# Editing an antibody Fv against PilH

The target is the twitching motility response regulator PilH, from Gammaproteobacteria.

Target sequence: MARILIVDDSPSQLMGIRRIVEKLGHQALTAEDGQAGVEAAKRELPDLILMDVVMPNLNGFQATRSITRDPATKHIPVVLVTTKDQDTDRVWGMRQGAKAYLTKPFSEVELSDTIVRTIGDQAPPAAE

Starting heavy chain (HC) and light chain (LC), each numbered sequentially: VH: QVQLQESGPGLVKPSETLSLTCTVSGFSINGGFLHWVRQAPGKGLEWLGVILGEGMKDYNTPFTSRLTISVDTSKNQFSLKLSSVTAADTAVYYCAREEEDLFEHWGQGTLVTVSS VL: EIVLTQSPDFQSVTPKEKVTITCRASQSVDDFLHWYQQKPDQSPKLLIKHASTLMSGIPSRFSGSGSGTDFTLTINSLEAEDAATYYCQQVNTVSLTFGQGTKLEIK

Predicted complex (target, then binder):
């Protein structure tokens, strides 16, 4: 059982991802914008963050950089989950320190596999 | 010890393709963000593009139609091709490695002159 | 695209003087701004990361300050070896940009 923070400004997206996370036996934590996500990461110290990119004010790339460059939270793997599918967006996300990039729409199996790889690979600074 | 070295022809004719290779050592080419940056004589530095691993890449907007960056992991090399060159493409070309937004390691640079 | 404008473009300087170079960004780059030194026929050398953090091995006469849009590189007591061109670089956006450079020469 892991504690997974979901950051997305869409209530329907949050609910959909939350249901999958809980179905997999994990505790879901939620935040509704990028700044709230960064604050929740510091407060809750989750095992994994699922981060949407397109959000007002502080977008998911900026939130990811804030988390991955802060000594208090840089150990937490971040998976970007977004409709943005262009190579530029993928490269930029990885440059911000994301561990993986999952494109919407995705299946329950795709999300489950990503979670397992990222948490199971939590010694991944060497391996990912 | 991380090292980068540019190589390739120093003279290219107008309208042809400029082709350079950067050989890296001291790290796996799959483990870094690798960039091309150029500097026209007497001018400033201009970012061209980046590649990560075996094909995830991004180019500076003015170059998207002419620039190709590629990797050969078996040789620990990455390459630059710039098509349809003009005299404006005369520059010193650098390869560089980024780690957490820092560019600490640069090649020595190679001058490419575009002239007939 | 974020434009970085350095000032001055060129300065002739007497040894031991304090030198100040400025870099102004067209929009905020927070503290994601770096300073480089480039000597003739050499590649750029990273001096200062994130506006104000001195890189290992760089003399303490160098310092940086600023955030947002206005940044300063200071050389407190210029040495002859500091004759070079200095560039600022922002890393806050996908398209990385550099200032146009500031050339320092010794009088």

All structures are predicted, and every effect on binding is judged from those models rather than measured.

## Round 1

HC L52F + LC T93I ranks worse than the starting design, which remains the template. HC Leu52 only grazes target Met94, whereas the larger Phe rests against it. LC position 93 stays at the fringe of target Trp92. The closer hydrophobic contact looks attractive, so the contacts do not explain the decline.

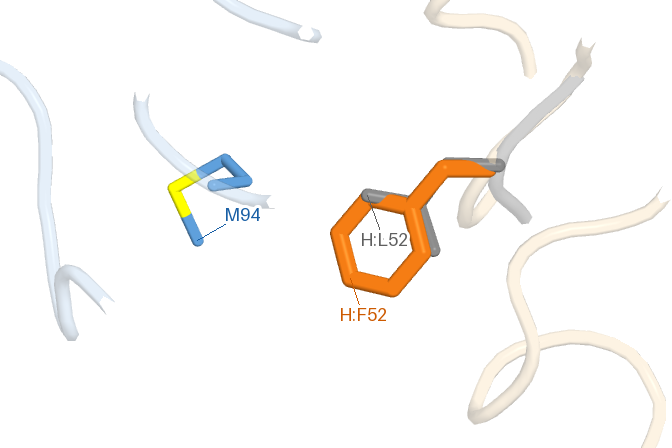
HC L52F beside target Met94, with the old side chain in gray, the new one in orange and the target in blue. Here and below, any dashes link polar atoms that lie close in one sampled model; some don't hold up in repeat predictions, and the text doesn't count them.

## Round 2

With LC T93M, the modelled interaction gets weaker. Met, like Thr, hardly reaches target Trp92, so its extra length adds no packing. Nearby, LC Val91 loses its backbone hydrogen bond to target Arg65, though that need not be the cause.

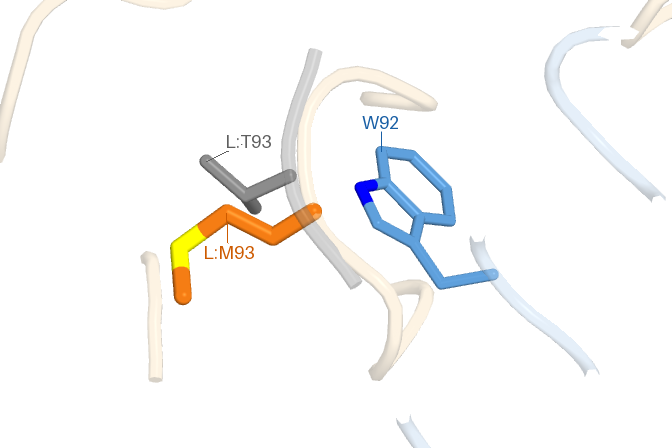
LC T93M beside target Trp92.

## Round 3

LC F32Y + N92W ranks about level with the template and is not kept. Tyr32 lies against target Arg65 just as Phe did. LC Asn92 hydrogen-bonds to that arginine, while Trp92 bonds to it through the backbone and also leans on target Gln62. Arg65 stays engaged, and the added aromatic surface brings no net benefit.

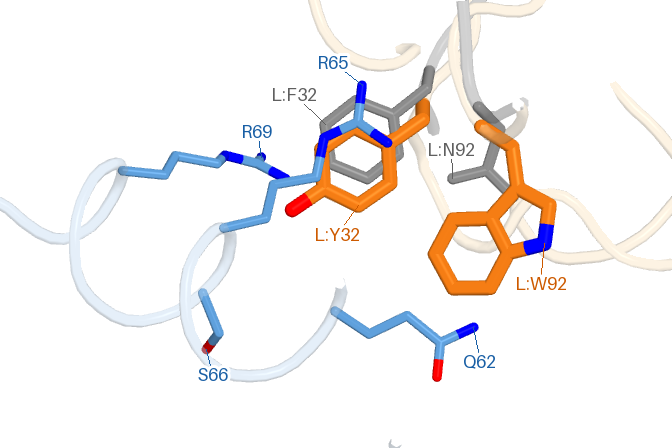
LC F32Y + N92W with target Gln62, Arg65, Ser66 and Arg69.

## Round 4

HC D58T + LC N92E underperforms in silico. HC Asp58 hydrogen-bonds to target Thr88 and fits against both Thr88 and Val91; Thr keeps only the packing with Thr88.

The LC gains contacts: Glu92 and Asp31 form salt bridges to target Arg65 and Arg69 respectively, LC Phe32 meets target Arg69, and LC Thr93 makes a backbone hydrogen bond to target Arg95. Losing HC Asp58 may outweigh all this, but the paired edits cannot be separated.

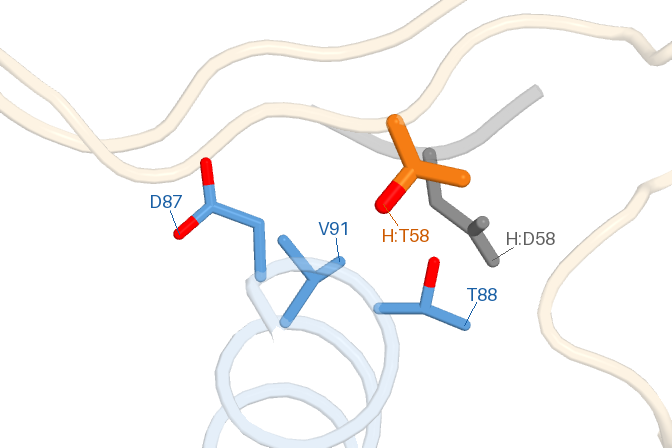
HC D58T with target Asp87, Thr88 and Val91.

## Round 5

HC V50I + E100I leaves the ranking essentially unchanged, and the template stands. Ile50 closes up to target Val91 and Arg95, which Val only skimmed, and HC Leu52 also settles against target Val91. Meanwhile, Ile100 gives up the glutamate's contact with target Arg69 for glancing ones nearby. A gain and a loss may be cancelling.

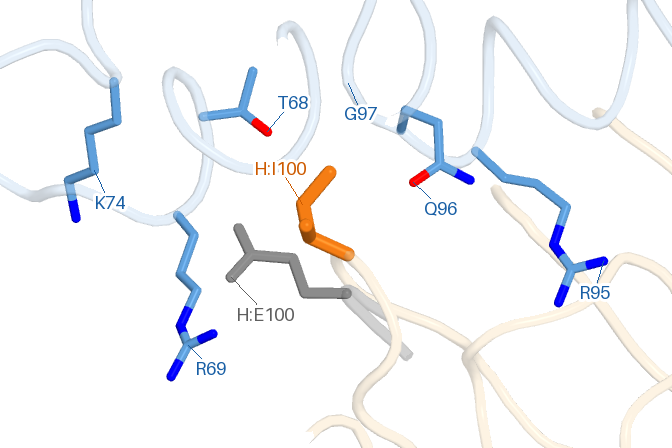
HC E100I with target Thr68, Arg69, Lys74, Arg95, Gln96 and Gly97.

## Round 6

HC M56L + LC T93Y ranks better and becomes the template. HC Met56 lay against target Val91 and Met94, whereas Leu only brushes these and target Asp87 and Arg90. LC Tyr93 remains marginal to target Trp92. The contacts offer no clear reason for the gain. The backbone bond from LC Val91 to target Arg65 disappears again, so its loss is a doubtful explanation for round 2.

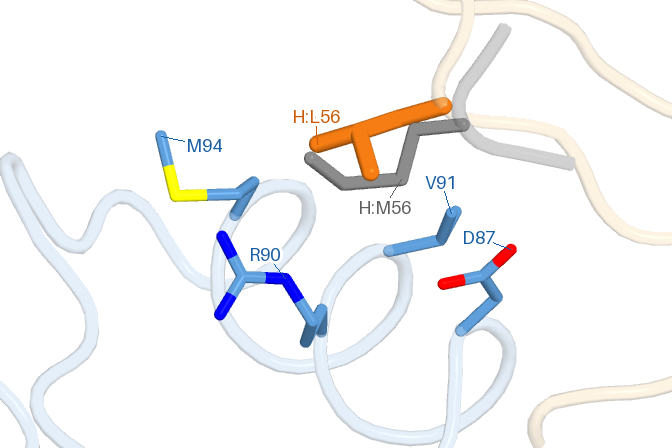
HC M56L with target Asp87, Arg90, Val91 and Met94.

## Round 7

After HC L56V + K57R, the modelled interaction gets much weaker. Val56 presses against target Asp87 and Arg90, Arg57 gains a backbone hydrogen bond to target Asp87, and LC Asp30 pairs with target Arg65. However, HC Asp58 loses its packing with target Thr88 and Val91, as does HC Glu100 with target Arg69. Tightening these formerly loose positions in CDR-H2 may pull more useful residues out of place.

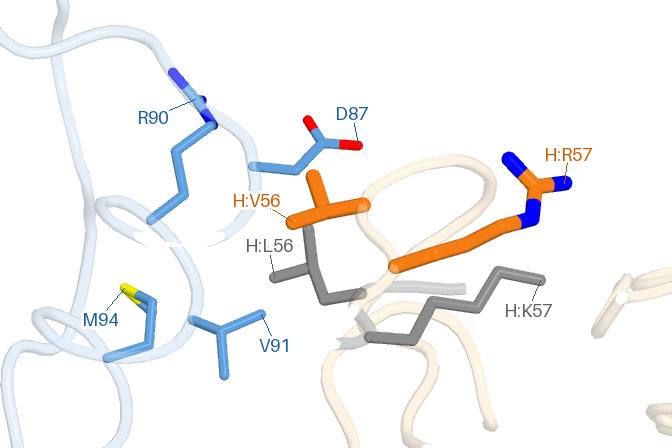
HC L56V + K57R with target Asp87, Arg90, Val91 and Met94.

## Round 8

HC E54S outperforms the template in silico and is carried forward. Neither Glu nor Ser makes a lasting contact with PilH, but the neighbors improve: HC Leu52 now meets target Val91, and HC Leu56 meets target Asp87. The effect is probably indirect. A small, neutral residue may let CDR-H2 sit more snugly along this target helix.

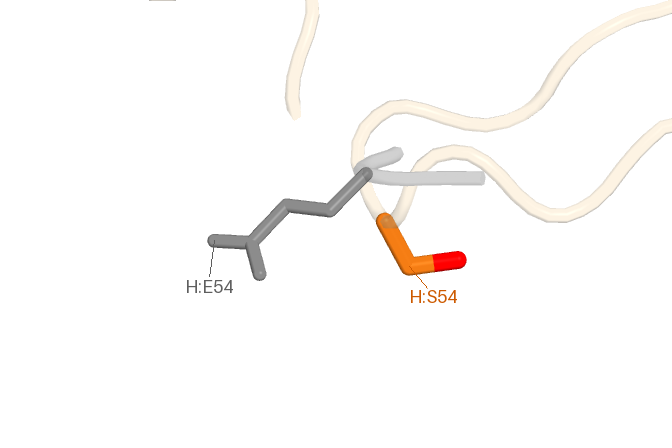
HC E54S, with no target residue close enough to be drawn.

## Round 9

HC F33Y + LC V91I ranks far worse. HC Phe33 covers target Met94 and Arg95. Tyr retains Arg95 but trades the packing with Met94 for a hydrogen bond to its backbone. Burying a hydroxyl costs its bonds to water, which the new bond may not repay. LC position 91 remains only lightly in touch with target Arg65 and Trp92, though its added bulk could also contribute.

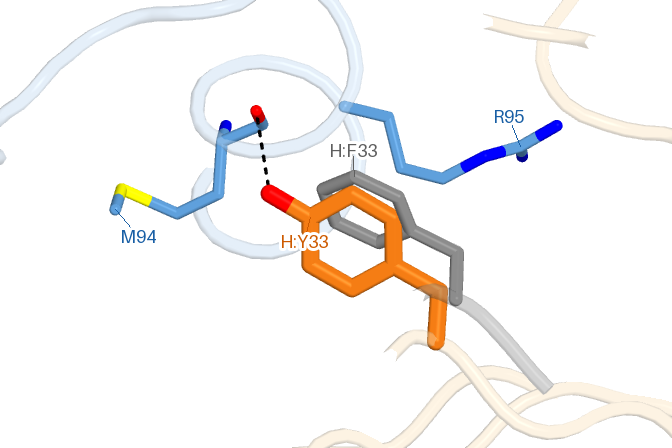
HC F33Y with target Met94 and Arg95.

## Round 10

With LC V94Y, the modelled interaction holds steady, and the edit is set aside. Val94 sits against target Thr88 and Trp92 and makes a backbone hydrogen bond to target Arg95. Tyr preserves all of this and adds packing and a hydrogen bond with target Asp89. The site evidently has room for a ring, but reaching Asp89 brings no clear reward.

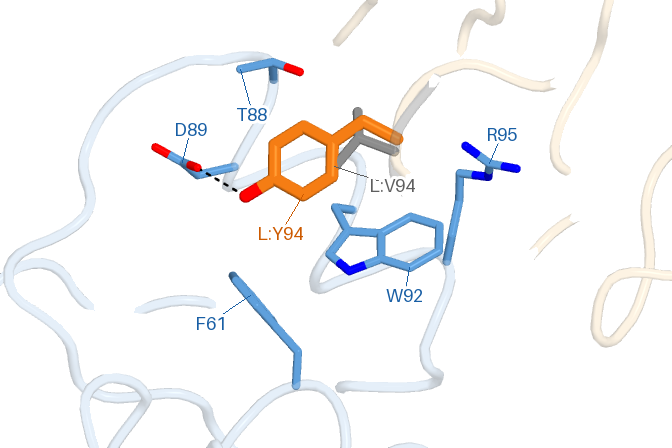
LC V94Y with target Phe61, Thr88, Asp89, Trp92 and Arg95.

## Round 11

LC Y93T, a return to the starting residue, ranks about the same, so the template keeps Tyr. Both side chains merely graze target Trp92. Since Tyr93 appears dispensable, HC M56L is the likelier source of the gain in round 6.

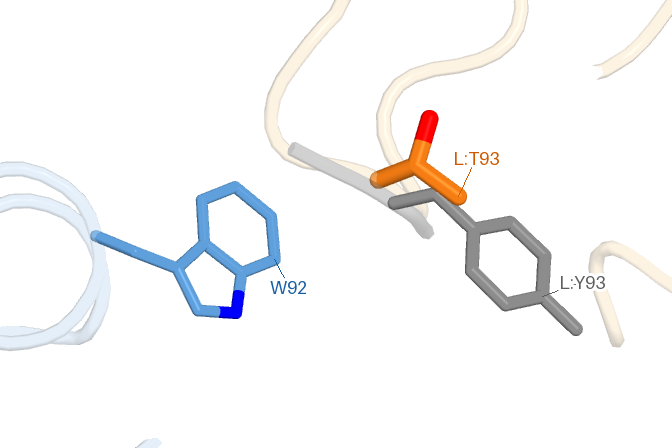
LC Y93T beside target Trp92.

## Round 12

HC L52F + D58E underperforms by a wide margin in silico. Leu52 spans target Val91 and Met94, while Phe holds only Met94. Glu58 reproduces the aspartate's contacts with target Thr88 and Val91, including the hydrogen bond, although fitting a longer chain there could strain the loop. Phe52 also features in round 1, which casts suspicion on it without isolating it.

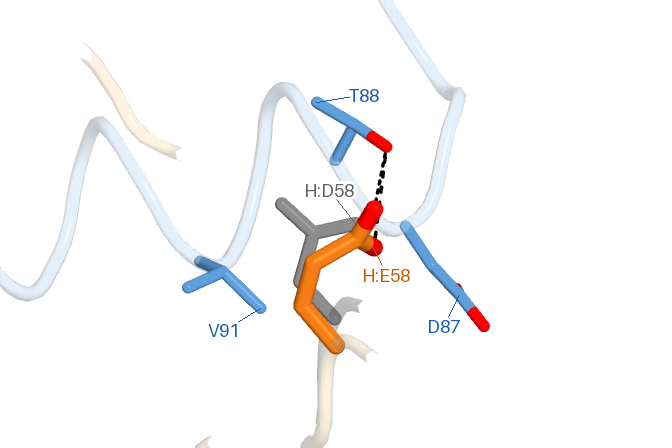
HC D58E with target Asp87, Thr88 and Val91.

## Round 13

LC F32L + V94M makes the modelled interaction weaker. Leu32 still lies against target Arg65, but without an aromatic face for the charged group. Met94 keeps target Thr88 and Trp92, yet replaces the backbone hydrogen bond to target Arg95 with packing.

Elsewhere, LC Asn92 loses its bond to target Arg65 and HC Leu52 slips off target Val91. New packing between HC Glu98 and target Arg95, and a salt bridge from HC Asp101 to target Arg65, apparently fail to compensate.

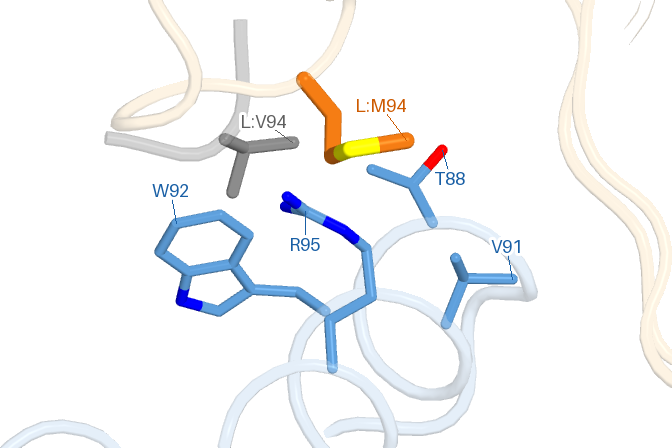
LC V94M with target Thr88, Val91, Trp92 and Arg95.

## Round 14

HC D101K + LC N92G ranks far below the template. The salt bridge from HC Asp101 to target Arg69 vanishes, and Lys lies against target Arg95 instead. LC Gly92 loses the asparagine's hydrogen bond to target Arg65, and the whole Fv docks differently. Reversing a charge opposite these arginines while removing a polar partner plausibly unseats the antibody.

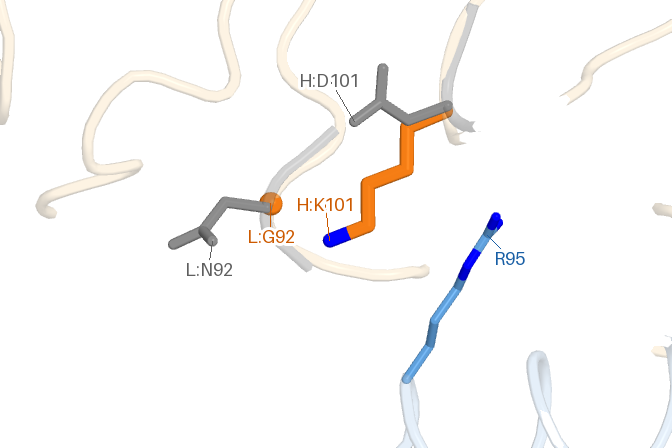
HC D101K + LC N92G with target Arg95, the old binder laid onto the new pose.

## Round 15

With LC Y93T + V94P, the modelled interaction gets stronger, and both edits enter the template. Position 93 still just skims target Trp92, and Y93T alone is neutral in round 11, so proline probably deserves the credit. It keeps valine's packing with target Thr88 and Trp92 and the backbone hydrogen bond to target Arg95. With the contacts unchanged, one possibility is that its rigid ring holds CDR-L3 in a suitable shape.

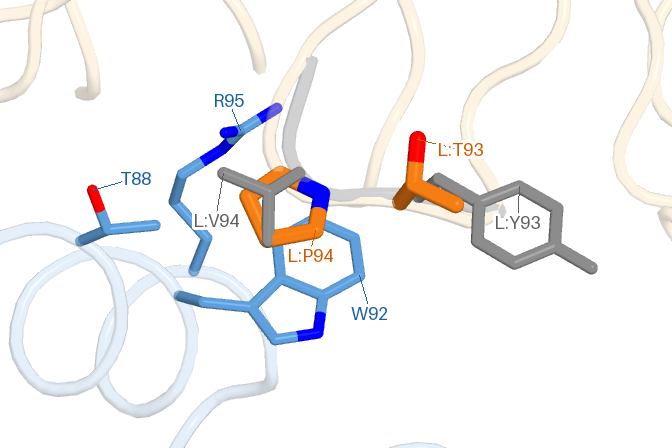
LC Y93T + V94P with target Thr88, Trp92 and Arg95.

## Round 16

HC G31K + D101W performs on a par with the template in silico and is not adopted. HC position 31 has no stable target contact either way. Trp101 gives up the salt bridge but spreads across target Arg65, Arg69 and Gln96, hydrogen-bonding to Gln96 and the backbone of target Arg95.

HC Glu100 leaves target Arg69, while LC Phe32 moves against it. LC Asp30 and Asp31 form salt bridges to target Arg65 and Arg69 respectively, perhaps standing in for the lost acid.

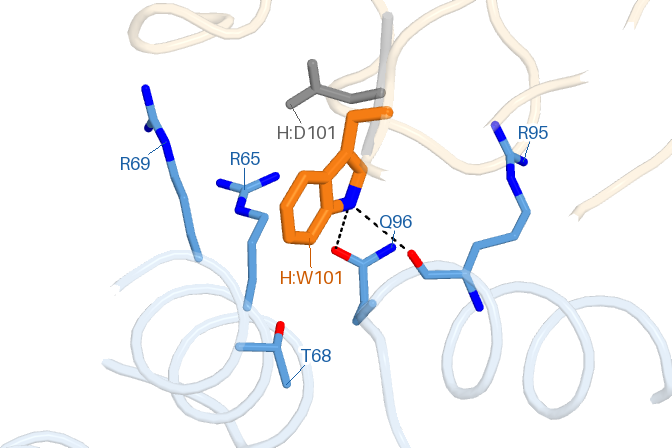
HC D101W with target Arg65, Thr68, Arg69, Arg95 and Gln96.

## What PilH wants from a binder

The best design is the template from round 15, which ranks far better than the start. It carries HC E54S + M56L and LC V94P, with LC position 93 back at Thr.

Final sequences: VH: QVQLQESGPGLVKPSETLSLTCTVSGFSINGGFLHWVRQAPGKGLEWLGVILGSGLKDYNTPFTSRLTISVDTSKNQFSLKLSSVTAADTAVYYCAREEEDLFEHWGQGTLVTVSS VL: EIVLTQSPDFQSVTPKEKVTITCRASQSVDDFLHWYQQKPDQSPKLLIKHASTLMSGIPSRFSGSGSGTDFTLTINSLEAEDAATYYCQQVNTPSLTFGQGTKLEIK

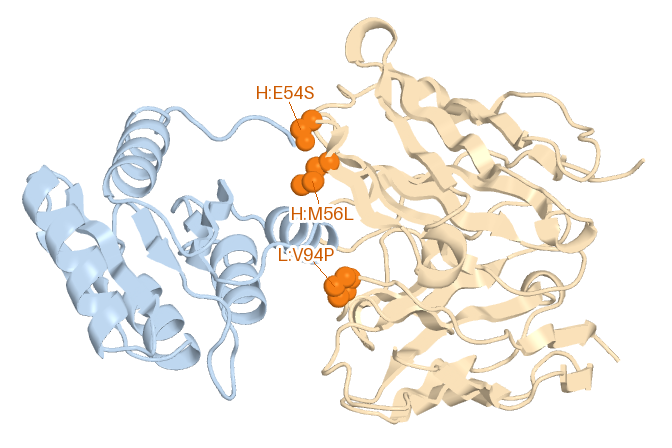
The whole final complex, with PilH in pale blue, the binder in pale orange and side chains that differ from the start as orange spheres.

Along the target helix from Asp87 to Arg95, the predictions favor hydrophobic side chains flanked by polar anchors. HC Phe33 covers target Met94 and Arg95, while HC Leu52 and Leu56 together cover target Arg90, Val91 and Met94. LC Pro94 fits against target Thr88 and Trp92. HC Asp58 hydrogen-bonds to target Thr88, and HC Glu98 forms a salt bridge with target Arg95. A small, neutral Ser at HC position 54 seems to help from outside the interface.

At the neighboring basic patch, the models favor acidic, polar and aromatic partners: HC Asp101 for target Arg69, HC Glu100 for target Arg69 and Lys74, and LC Phe32 and Asn92 for target Arg65.

The predictions argue against Met at LC position 93. On the less certain evidence of paired edits, they also discourage Tyr33, Phe52, Val56 with Arg57, replacements for Asp58, and Lys101 in the HC, along with Gly92 and Leu32 with Met94 in the LC. Extra contacts alone are a poor guide: the favored edits are modest ones that leave the polar anchors in place.